Mutating a nanobody against a transposase

Target, a transposase or one domain of it: MSAPIVVHHSAPTGGRVVTINGEMVGLVHDDHGLIELLRRAGVYDAEHCLDDPHWIEWHGGPAHRYEAA

Starting nanobody, numbered sequentially rather than by an antibody scheme: QVQLQESGGGLVQPGGSLRLSCAASGRIASDYAMSWFRQAPGKEREFVAVASNIAGFLFYADSVQGRFTVSRDDAKNTVYLQMNSLKPEDTAVYYCAIRDLTKSSDDYDYWGQGTQVTVSS

Predicted structure:
């Protein structure tokens, strides 16, 4: 089973694309931006989801890091 | 103004199933989440599940993941909660709520009156 929320690898210009169920929902540059994006998508208590692999996968780089690749 | 009406609660044995419904009437925001919360006597109200209309997203509390399924019928403005493998710990009043996702606030704007679910042998 794969998580519905995916934070993709950093873009060359920085930031990470986020998809939900394969649909792009935004580009984020830090944890605050990610939390806000998830909140706007309807996630309850988004701060506690960032490290829950059932709900979120971090692809191509470590969790919580957004520096340009 | 939105009004929410829950139904489908009742008494069920452990391991049993119930299906709750929540019908919304009135004007609903273009981007919204319909959620289920529950509150047992003497306990804080807790989140159960949400169905967002953003990306078809469904999200569940850890305590119900794998046992409960939330779904929507947009034509009827109704959200459902299918509850399987019920446990005594699931005993609570279940509330339906709507959050307007176009606002910056995390507040749920409208709440139903609740429906009682009791899991007891």
């Amino acid at each position: 089973m794969s998580a519905p929320i995916v934070v993709h690898h950093s873009a060359p210009t920085g930031g990470r694309v986020v998809t939900i169920n394969g649909e792009m929902v935004g580009l984020v540059h830090d944890d605050h931006g990610l939390i806000e994006l998830l909140r706007r998508a309807g996630v309850y208590d988004a701060e506690h989801c960032l490290d829950d692999p059932h709900w979120i996968e971090w692809h191509g780089g470590p969790a919580h890091r957004y520096e340009a690749a | 103004q939105v009004q929410l009406q829950e139904s489908g609660g009742g008494l069920v044995q452990p391991g049993g199933s119930l299906r709750l419904s929540c019908a919304a009437s009135g004007r609903i925001a273009s981007d919204y989440a319909m959620s289920w919360f529950r509150q047992a006597p003497g306990k804080e109200r807790e989140f159960v599940a949400v169905a967002s209309n953003i990306a078809g997203f469904l999200f569940y509390a850890d305590s119900v993941q794998g046992r409960f399924t939330v779904s929507r019928d947009d034509a009827k403005n109704t959200v459902y909660l299918q509850m399987n493998s019920l446990k005594p710990e699931d005993t609570a009043v279940y509330y339906c709520a709507i959050r307007d996702l176009t606002k910056s606030s995390d507040d749920y704007d409208y709440w139903g009156q609740g429906t009682q679910v009791t899991v007891s042998s």

All structures and outcomes here are computed predictions, and none is a laboratory measurement.

1. Asp31→Asn in CDR1 and Phe59→Arg in CDR2 give a variant that ranks better than the starting design. Phe59 packs against the target's Val43, Tyr44, Cys49 and Trp55. Arg59 still rests on Cys49 and Trp55, and its polar tip hydrogen-bonds to the backbone of the target's Tyr44 and Asp45, which a phenyl ring cannot do. Position 31 has no steady contact either way, so Arg59 is the likelier cause, though it is not isolated. Both mutations enter the current lead.

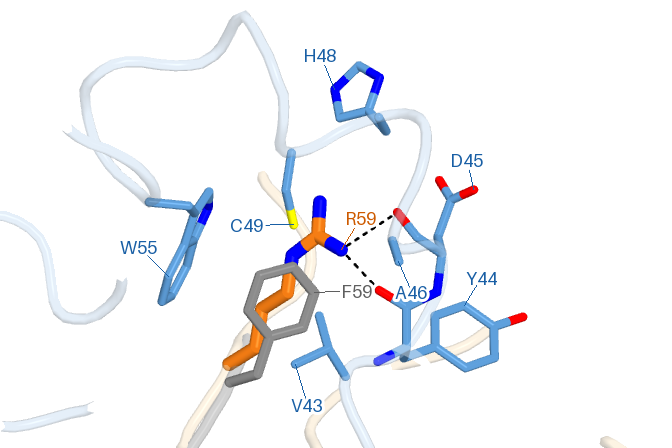
Phe59→Arg near the target's Tyr44, Asp45, Cys49 and Trp55, with the old side chain in gray, the new one in orange and target residues in blue. Only one of the repeated predictions is pictured each time, with dashes for its possible hydrogen bonds; the description keeps to bonds found in a majority of the models.

2. Tyr108→Arg in CDR3 ranks far worse than the current lead. The tyrosine packs against the target's Tyr44, whereas the arginine variant has no reliably predicted pose. A flexible, charged side chain is probably a poor substitute for a ring at this aromatic contact. Tyr108 stays.

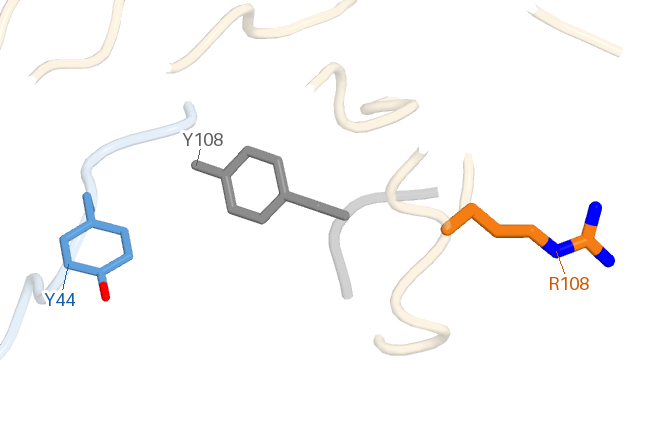
Tyr108→Arg beside the target's Tyr44, with the variant laid onto the earlier design's pose.

3. With Ile54→Thr and Phe57→Asn, both in CDR2, the predicted effect is strongly negative. In the current lead, Ile54 touches the target's Ala41, and Phe57 sits among its Pro4, Ile5, Ile20, Val43 and Trp55. The variant cannot be placed with confidence. Smaller, more polar residues plausibly leave this hydrophobic surface poorly covered, but their effects cannot be separated. Neither is kept.

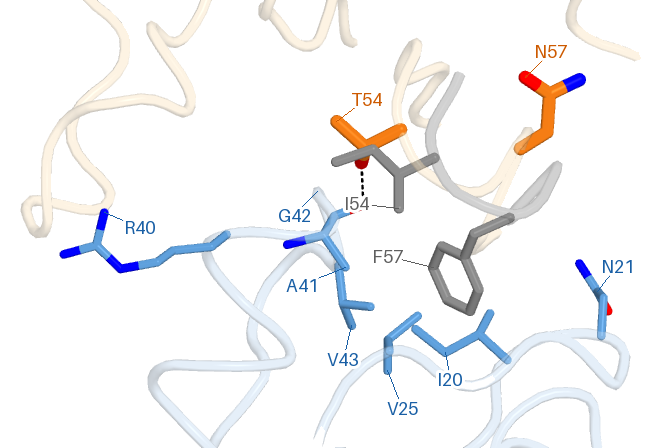
Ile54→Thr and Phe57→Asn with the target's Ile20, Ala41 and Val43.

4. The CDR3 pair Arg99→Val and Tyr108→Arg underperforms by a wide margin in silico, and its pose is uncertain. Arg99 hydrogen-bonds to the backbone of the target's Arg39, despite their like charges. Valine would remove both the repulsion and the bond. Since Tyr108→Arg alone already unsettles the complex, this says little about position 99, except that valine brings no rescue. The current lead stands.

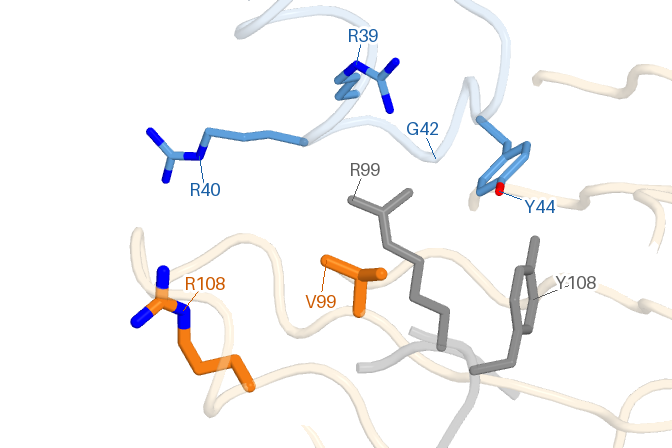
Arg99→Val and Tyr108→Arg near the target's Arg39 and Tyr44.

5. Ser105→Ala in CDR3 is far inferior by the score. Ser105 has no steady contact with the target, yet removing its hydroxyl leaves no dependable pose. The contacts do not explain this, although a role in shaping the loop is conceivable. The serine is retained.

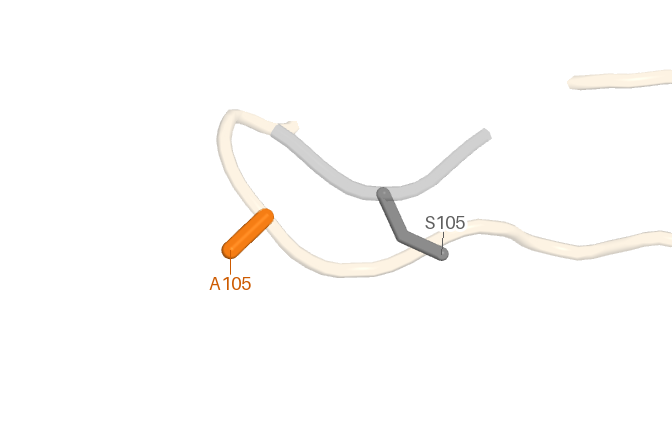
Ser105→Ala laid onto the earlier design's pose, with no target residue close enough to draw.

6. Combining Gly56→Asn in CDR2 with Thr102→Ser in CDR3 has a positive predicted effect. Position 56 hydrogen-bonds through its backbone to the target's Asn21 both before and after, and position 102 has no steady contact in either form. Elsewhere, the binder's Val50 now packs on the target's Tyr44, and the binder's Ser52 on the target's Gly42. A subtle change in how the loops sit may be responsible, but neither mutation can be credited alone. This variant becomes the current lead.

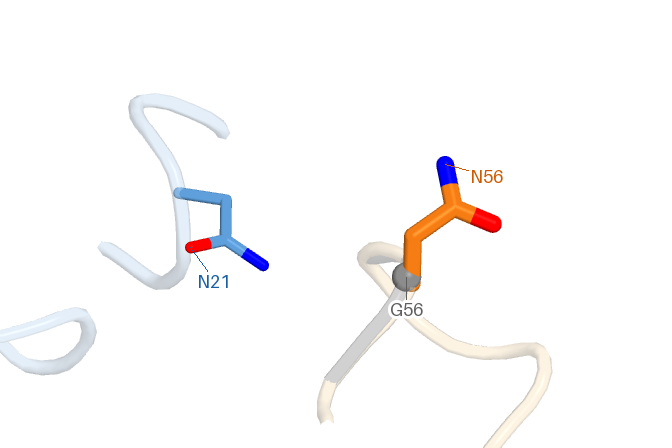
Gly56→Asn next to the target's Asn21.

7. A variant carrying Leu101→Gly and Tyr108→Phe in CDR3 ranks much worse. Leu101 lies against the target's Gly42 and Tyr108 against its Tyr44, and after the change no arrangement is predicted with confidence. Glycine removes a packing side chain and can loosen the loop, while phenylalanine keeps the ring but lacks the hydroxyl. Either could matter, and both are dropped.

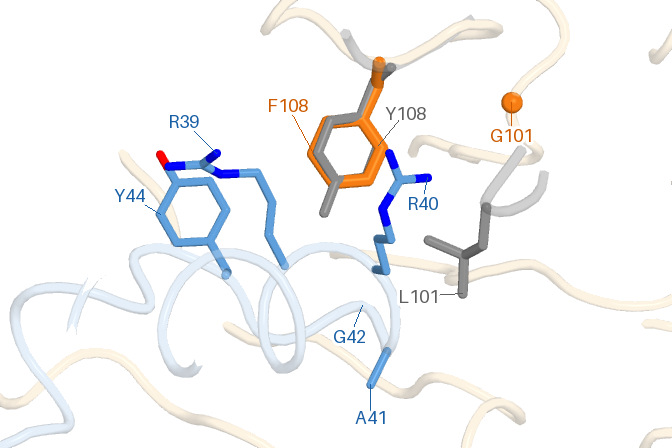
Leu101→Gly and Tyr108→Phe near the target's Gly42 and Tyr44, laid onto the earlier design's pose.

8. Ile54→Met in CDR2 together with Asp106→Met in CDR3 underperforms the current lead in silico. Met54 touches the target's Ala41 as isoleucine does. Met106 packs against the target's Arg39 but cannot form the aspartate's salt bridge, and the binder's Ser52 stops packing on the target's Gly42. The missing charge pair is a reasonable suspect, though it is not tested separately. The current lead is unchanged.

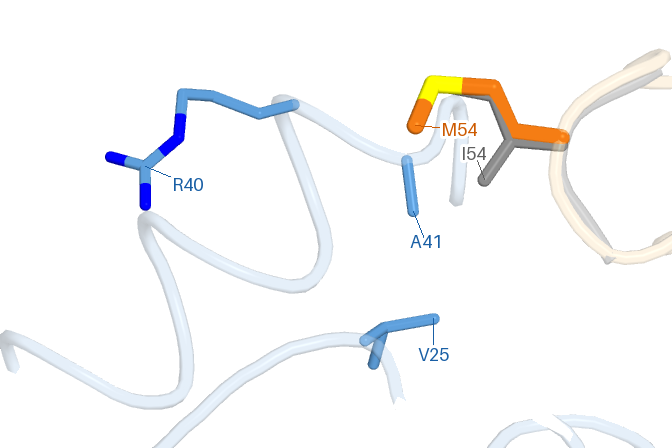
Ile54→Met with the target's Val25, Arg40 and Ala41.

9. Arg59→Glu in CDR2 is far superior by the score. Glu59 retains a hydrogen bond to the backbone of the target's Tyr44 and packs on Tyr44 and Trp55, giving up the arginine's contacts with Asp45 and Cys49. The binder's Asp62 no longer lies near the like-charged target Asp52, while the packing gained by the binder's Val50 and Ser52 in variant 6 disappears. Since both charges work here, the shared advantage may be a long side chain whose polar end reaches the target backbone. Glutamate's edge could reflect a better fit or the relieved repulsion. Glu59 joins the current lead.

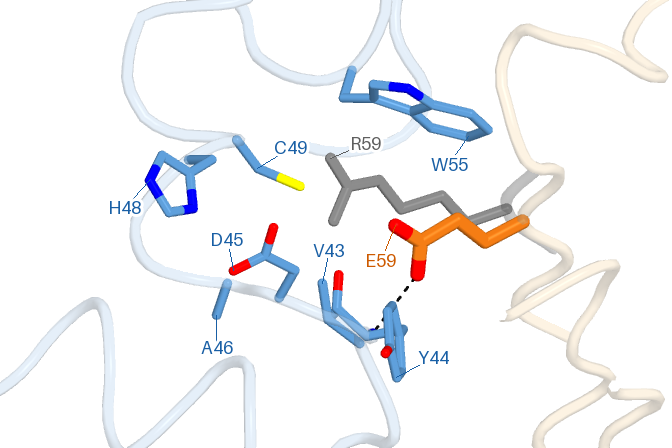
Arg59→Glu among the target's Tyr44, Asp45, Cys49 and Trp55.

10. For Arg99→Lys and Leu101→Pro in CDR3, the predicted effect is sharply negative, with no convincing pose. In the current lead, Arg99 bonds to the backbone of the target's Arg39, and Leu101 covers its Ala41 and Gly42. Lysine preserves the charge but changes the hydrogen-bonding geometry, and proline constrains the backbone. Either might disturb how the loop meets the target. Arg99 and Leu101 remain.

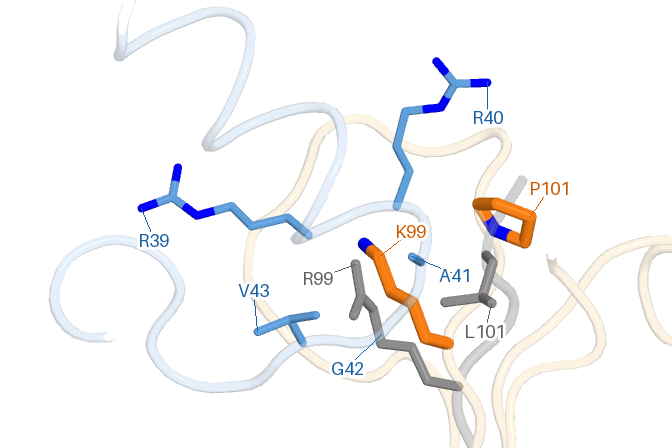
Arg99→Lys and Leu101→Pro near the target's Arg39, Ala41 and Gly42.

11. Glu59→Asp in CDR2 ranks far worse. Aspartate still touches the target's Trp55 but loses both the hydrogen bond and the packing with its Tyr44, and the binder's Phe57 loses contact with Trp55. The charge is the same and the side chain is one methylene shorter, which suggests that reach is essential to this position's role. Glu59 stays.

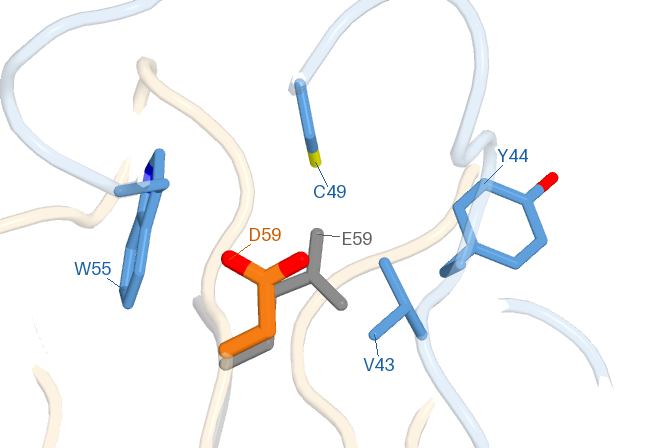
Glu59→Asp with the target's Val43, Tyr44, Cys49 and Trp55.

12. Ala33→Ile in CDR1, paired with Ile54→Lys in CDR2, is markedly inferior by the score. Ala33 only grazes the target's Gly42, Ile54 rests on its Ala41, and the variant's placement is unresolved. Isoleucine may crowd a tight space, or lysine may be unwelcome at a nonpolar contact close to the target's Arg40. Neither mutation is carried forward.

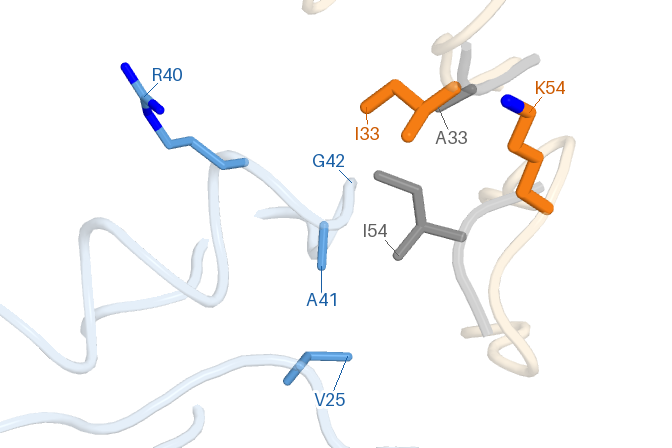
Ala33→Ile and Ile54→Lys near the target's Arg40, Ala41 and Gly42, laid onto the earlier design's pose.

13. The predicted effect of Leu58→Ala in CDR2 is negative. Both residues merely brush the target's Trp55, and the binder's framework Gln65 gains a contact with the target's His54. These contacts do not account for the decline. Leucine may help position its neighbors in the binder, Phe57 and Glu59, and it is kept.

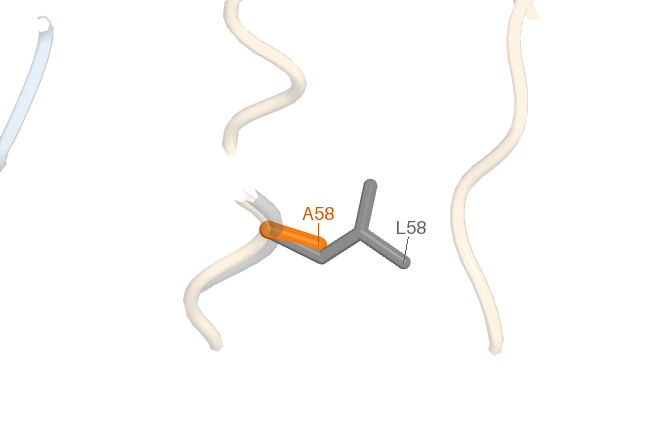
Leu58→Ala, with no target residue near enough to be shown.

14. With Ala55→Trp and Phe57→Thr in CDR2, the variant underperforms heavily in silico and has no trustworthy pose. The binder's Ala55 fits against the target's Ile20 and Glu23, with a backbone hydrogen bond to its Asn21. Tryptophan may be too bulky there, while threonine is probably too small and polar for the hydrophobic patch that Phe57 covers. The two effects are confounded, and the current lead holds.

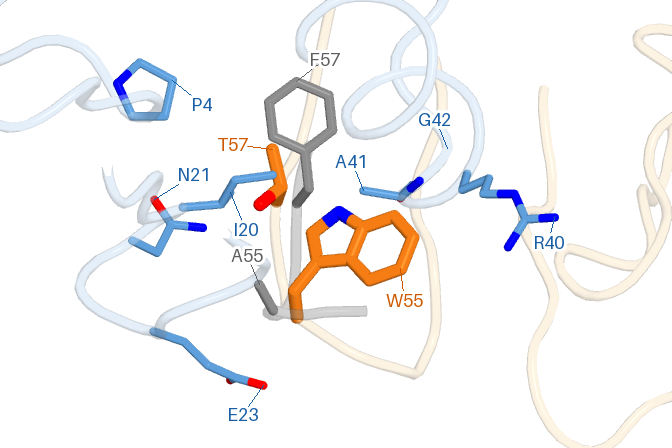
Ala55→Trp and Phe57→Thr near the target's Pro4, Ile20, Asn21 and Glu23, laid onto the earlier design's pose.

15. Phe57→Leu with Glu59→Phe, both in CDR2, ranks worse. Leu57 touches the target's Ile20, Gly42 and Val43 but misses its Pro4, Ile5 and Trp55. Phe59 packs on the target's Val43, Tyr44, Cys49 and Trp55, without the backbone hydrogen bond. The binder's Tyr60 gains contact with Trp55, and its Asp62 again approaches the target's Asp52. The added packing apparently does not offset the losses and the like-charge pairing. Both mutations are discarded.

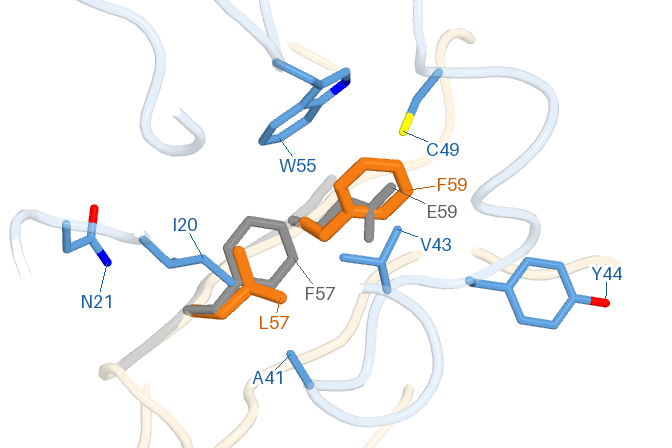
Phe57→Leu and Glu59→Phe with the target's Ile20, Val43, Tyr44, Cys49 and Trp55.

16. The CDR2 combination of Val50→Thr and Phe57→Leu is inferior to the current lead by the score. Val50 skims the target's Gly42, and Thr50 skims both Gly42 and Tyr44. Leu57 reaches only the target's Ile20 and Val43. The binder's Glu59 and Tyr60 gain packing on the target's Val43 and Trp55, respectively, but the binder's Asp106 stops packing on the target's Arg39 and its Asp62 nears the target's Asp52. Leucine again seems to cover the hydrophobic patch incompletely, although it is not tested alone. Val50 and Phe57 stay.

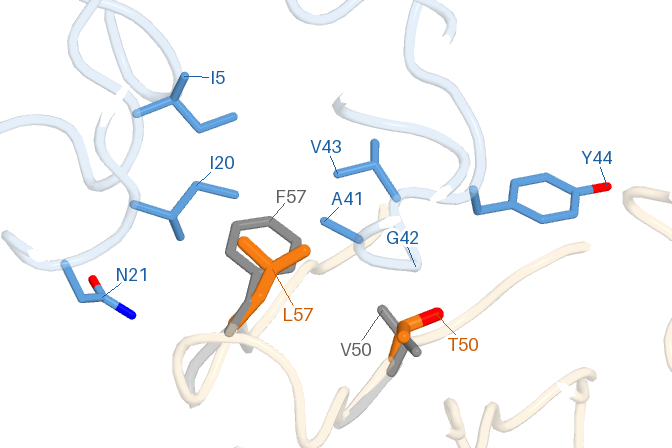
Val50→Thr and Phe57→Leu near the target's Ile20, Gly42, Val43 and Tyr44.

17. Ala55→Gly and Glu59→Phe in CDR2 have a large negative predicted effect. Gly55 forms backbone hydrogen bonds with the target's Asn21 and Glu23, but loses the alanine's packing on Ile20 and Glu23. Phe59 packs against the target's Tyr44, Cys49 and Trp55 and again lacks the glutamate's hydrogen bond. Both losses may contribute, as may glycine's flexibility. Neither mutation is adopted.

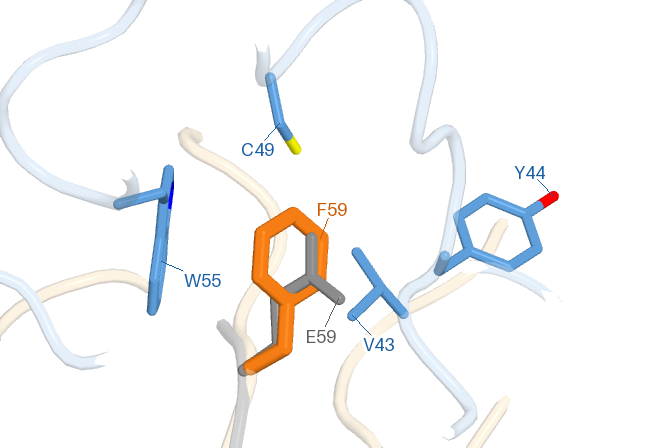
Glu59→Phe beside the target's Val43, Tyr44, Cys49 and Trp55.

18. Leu58→Asn plus Glu59→Phe in CDR2 ranks far worse. Asn58, like leucine, hardly meets the target's Trp55. Phe59 once more trades the backbone hydrogen bond for packing on the target's Val43, Tyr44, Cys49 and Trp55. The binder's Tyr60 and Gln65 gain contacts with the target's Trp55 and His54, respectively, while its Asp62 comes close to the target's Asp52. Given variant 13, losing Leu58 may add to the cost of losing Glu59. The current lead is retained.

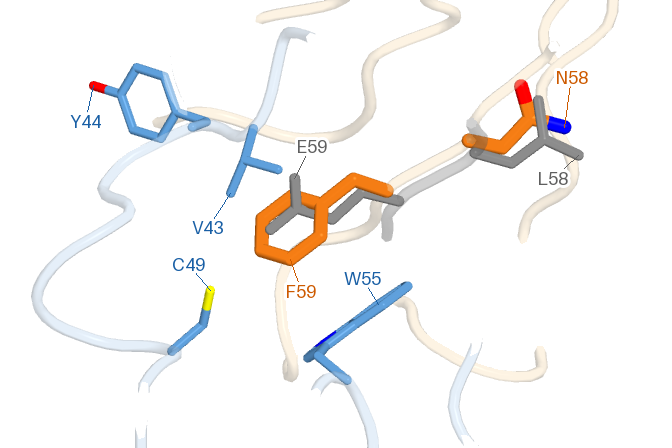
Leu58→Asn and Glu59→Phe with the target's Val43, Tyr44, Cys49 and Trp55.

The best design overall is variant 9, which carries Asp31→Asn, Gly56→Asn, Phe59→Glu and Thr102→Ser relative to the start. It ranks far better than the starting nanobody, and its interface is predicted with confidence.

Final sequence: QVQLQESGGGLVQPGGSLRLSCAASGRIASNYAMSWFRQAPGKEREFVAVASNIANFLEYADSVQGRFTVSRDDAKNTVYLQMNSLKPEDTAVYYCAIRDLSKSSDDYDYWGQGTQVTVSS

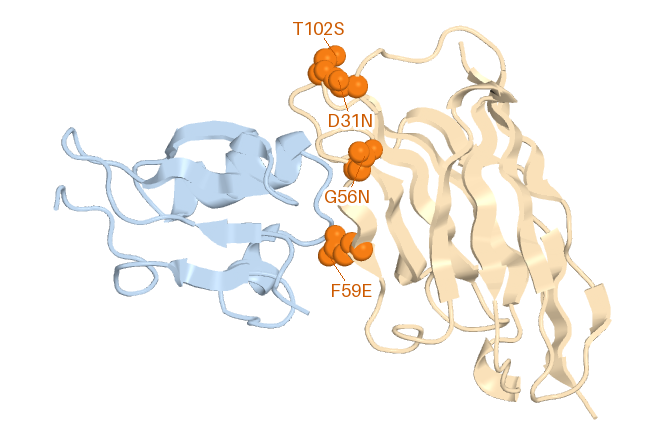
The final complex, with the target in pale blue, the binder in pale orange and the side chains that differ from the start as orange spheres.

Against this target, the predictions favor a CDR2 that combines hydrophobic packing with hydrogen bonds to the target backbone. The clearest evidence is at binder position 59, where a long polar side chain, best of all glutamate, reaches the backbone of the target's Tyr44 while packing on its Trp55. Position 57 appears to need a large aromatic residue for the patch formed by the target's Pro4, Ile5, Ile20, Val43 and Trp55. A small Ala55 in the binder suits the target's Ile20 and Glu23, and the backbone at binder positions 55 and 56 engages the target's Asn21. The binder's Ile54 and Ser52 meet the target's Ala41 by packing and by a hydrogen bond, respectively, while the framework residues Phe37 and Phe47 rest on the target's Tyr44.

In CDR3, the predictions favor keeping Arg99 for the backbone of the target's Arg39, Asp106 for a salt bridge with that arginine, and a nonpolar Leu101 over the target's Ala41 and Gly42. These preferences, like those at binder positions 54, 55 and 57, rest on paired mutations and are less certain.

The predictions argue against aspartate or phenylalanine in place of Glu59, smaller or polar residues at position 57, and arginine at position 108. They also discourage trimming the binder's Leu58 or Ser105 to alanine, even though these residues have little or no contact with the target.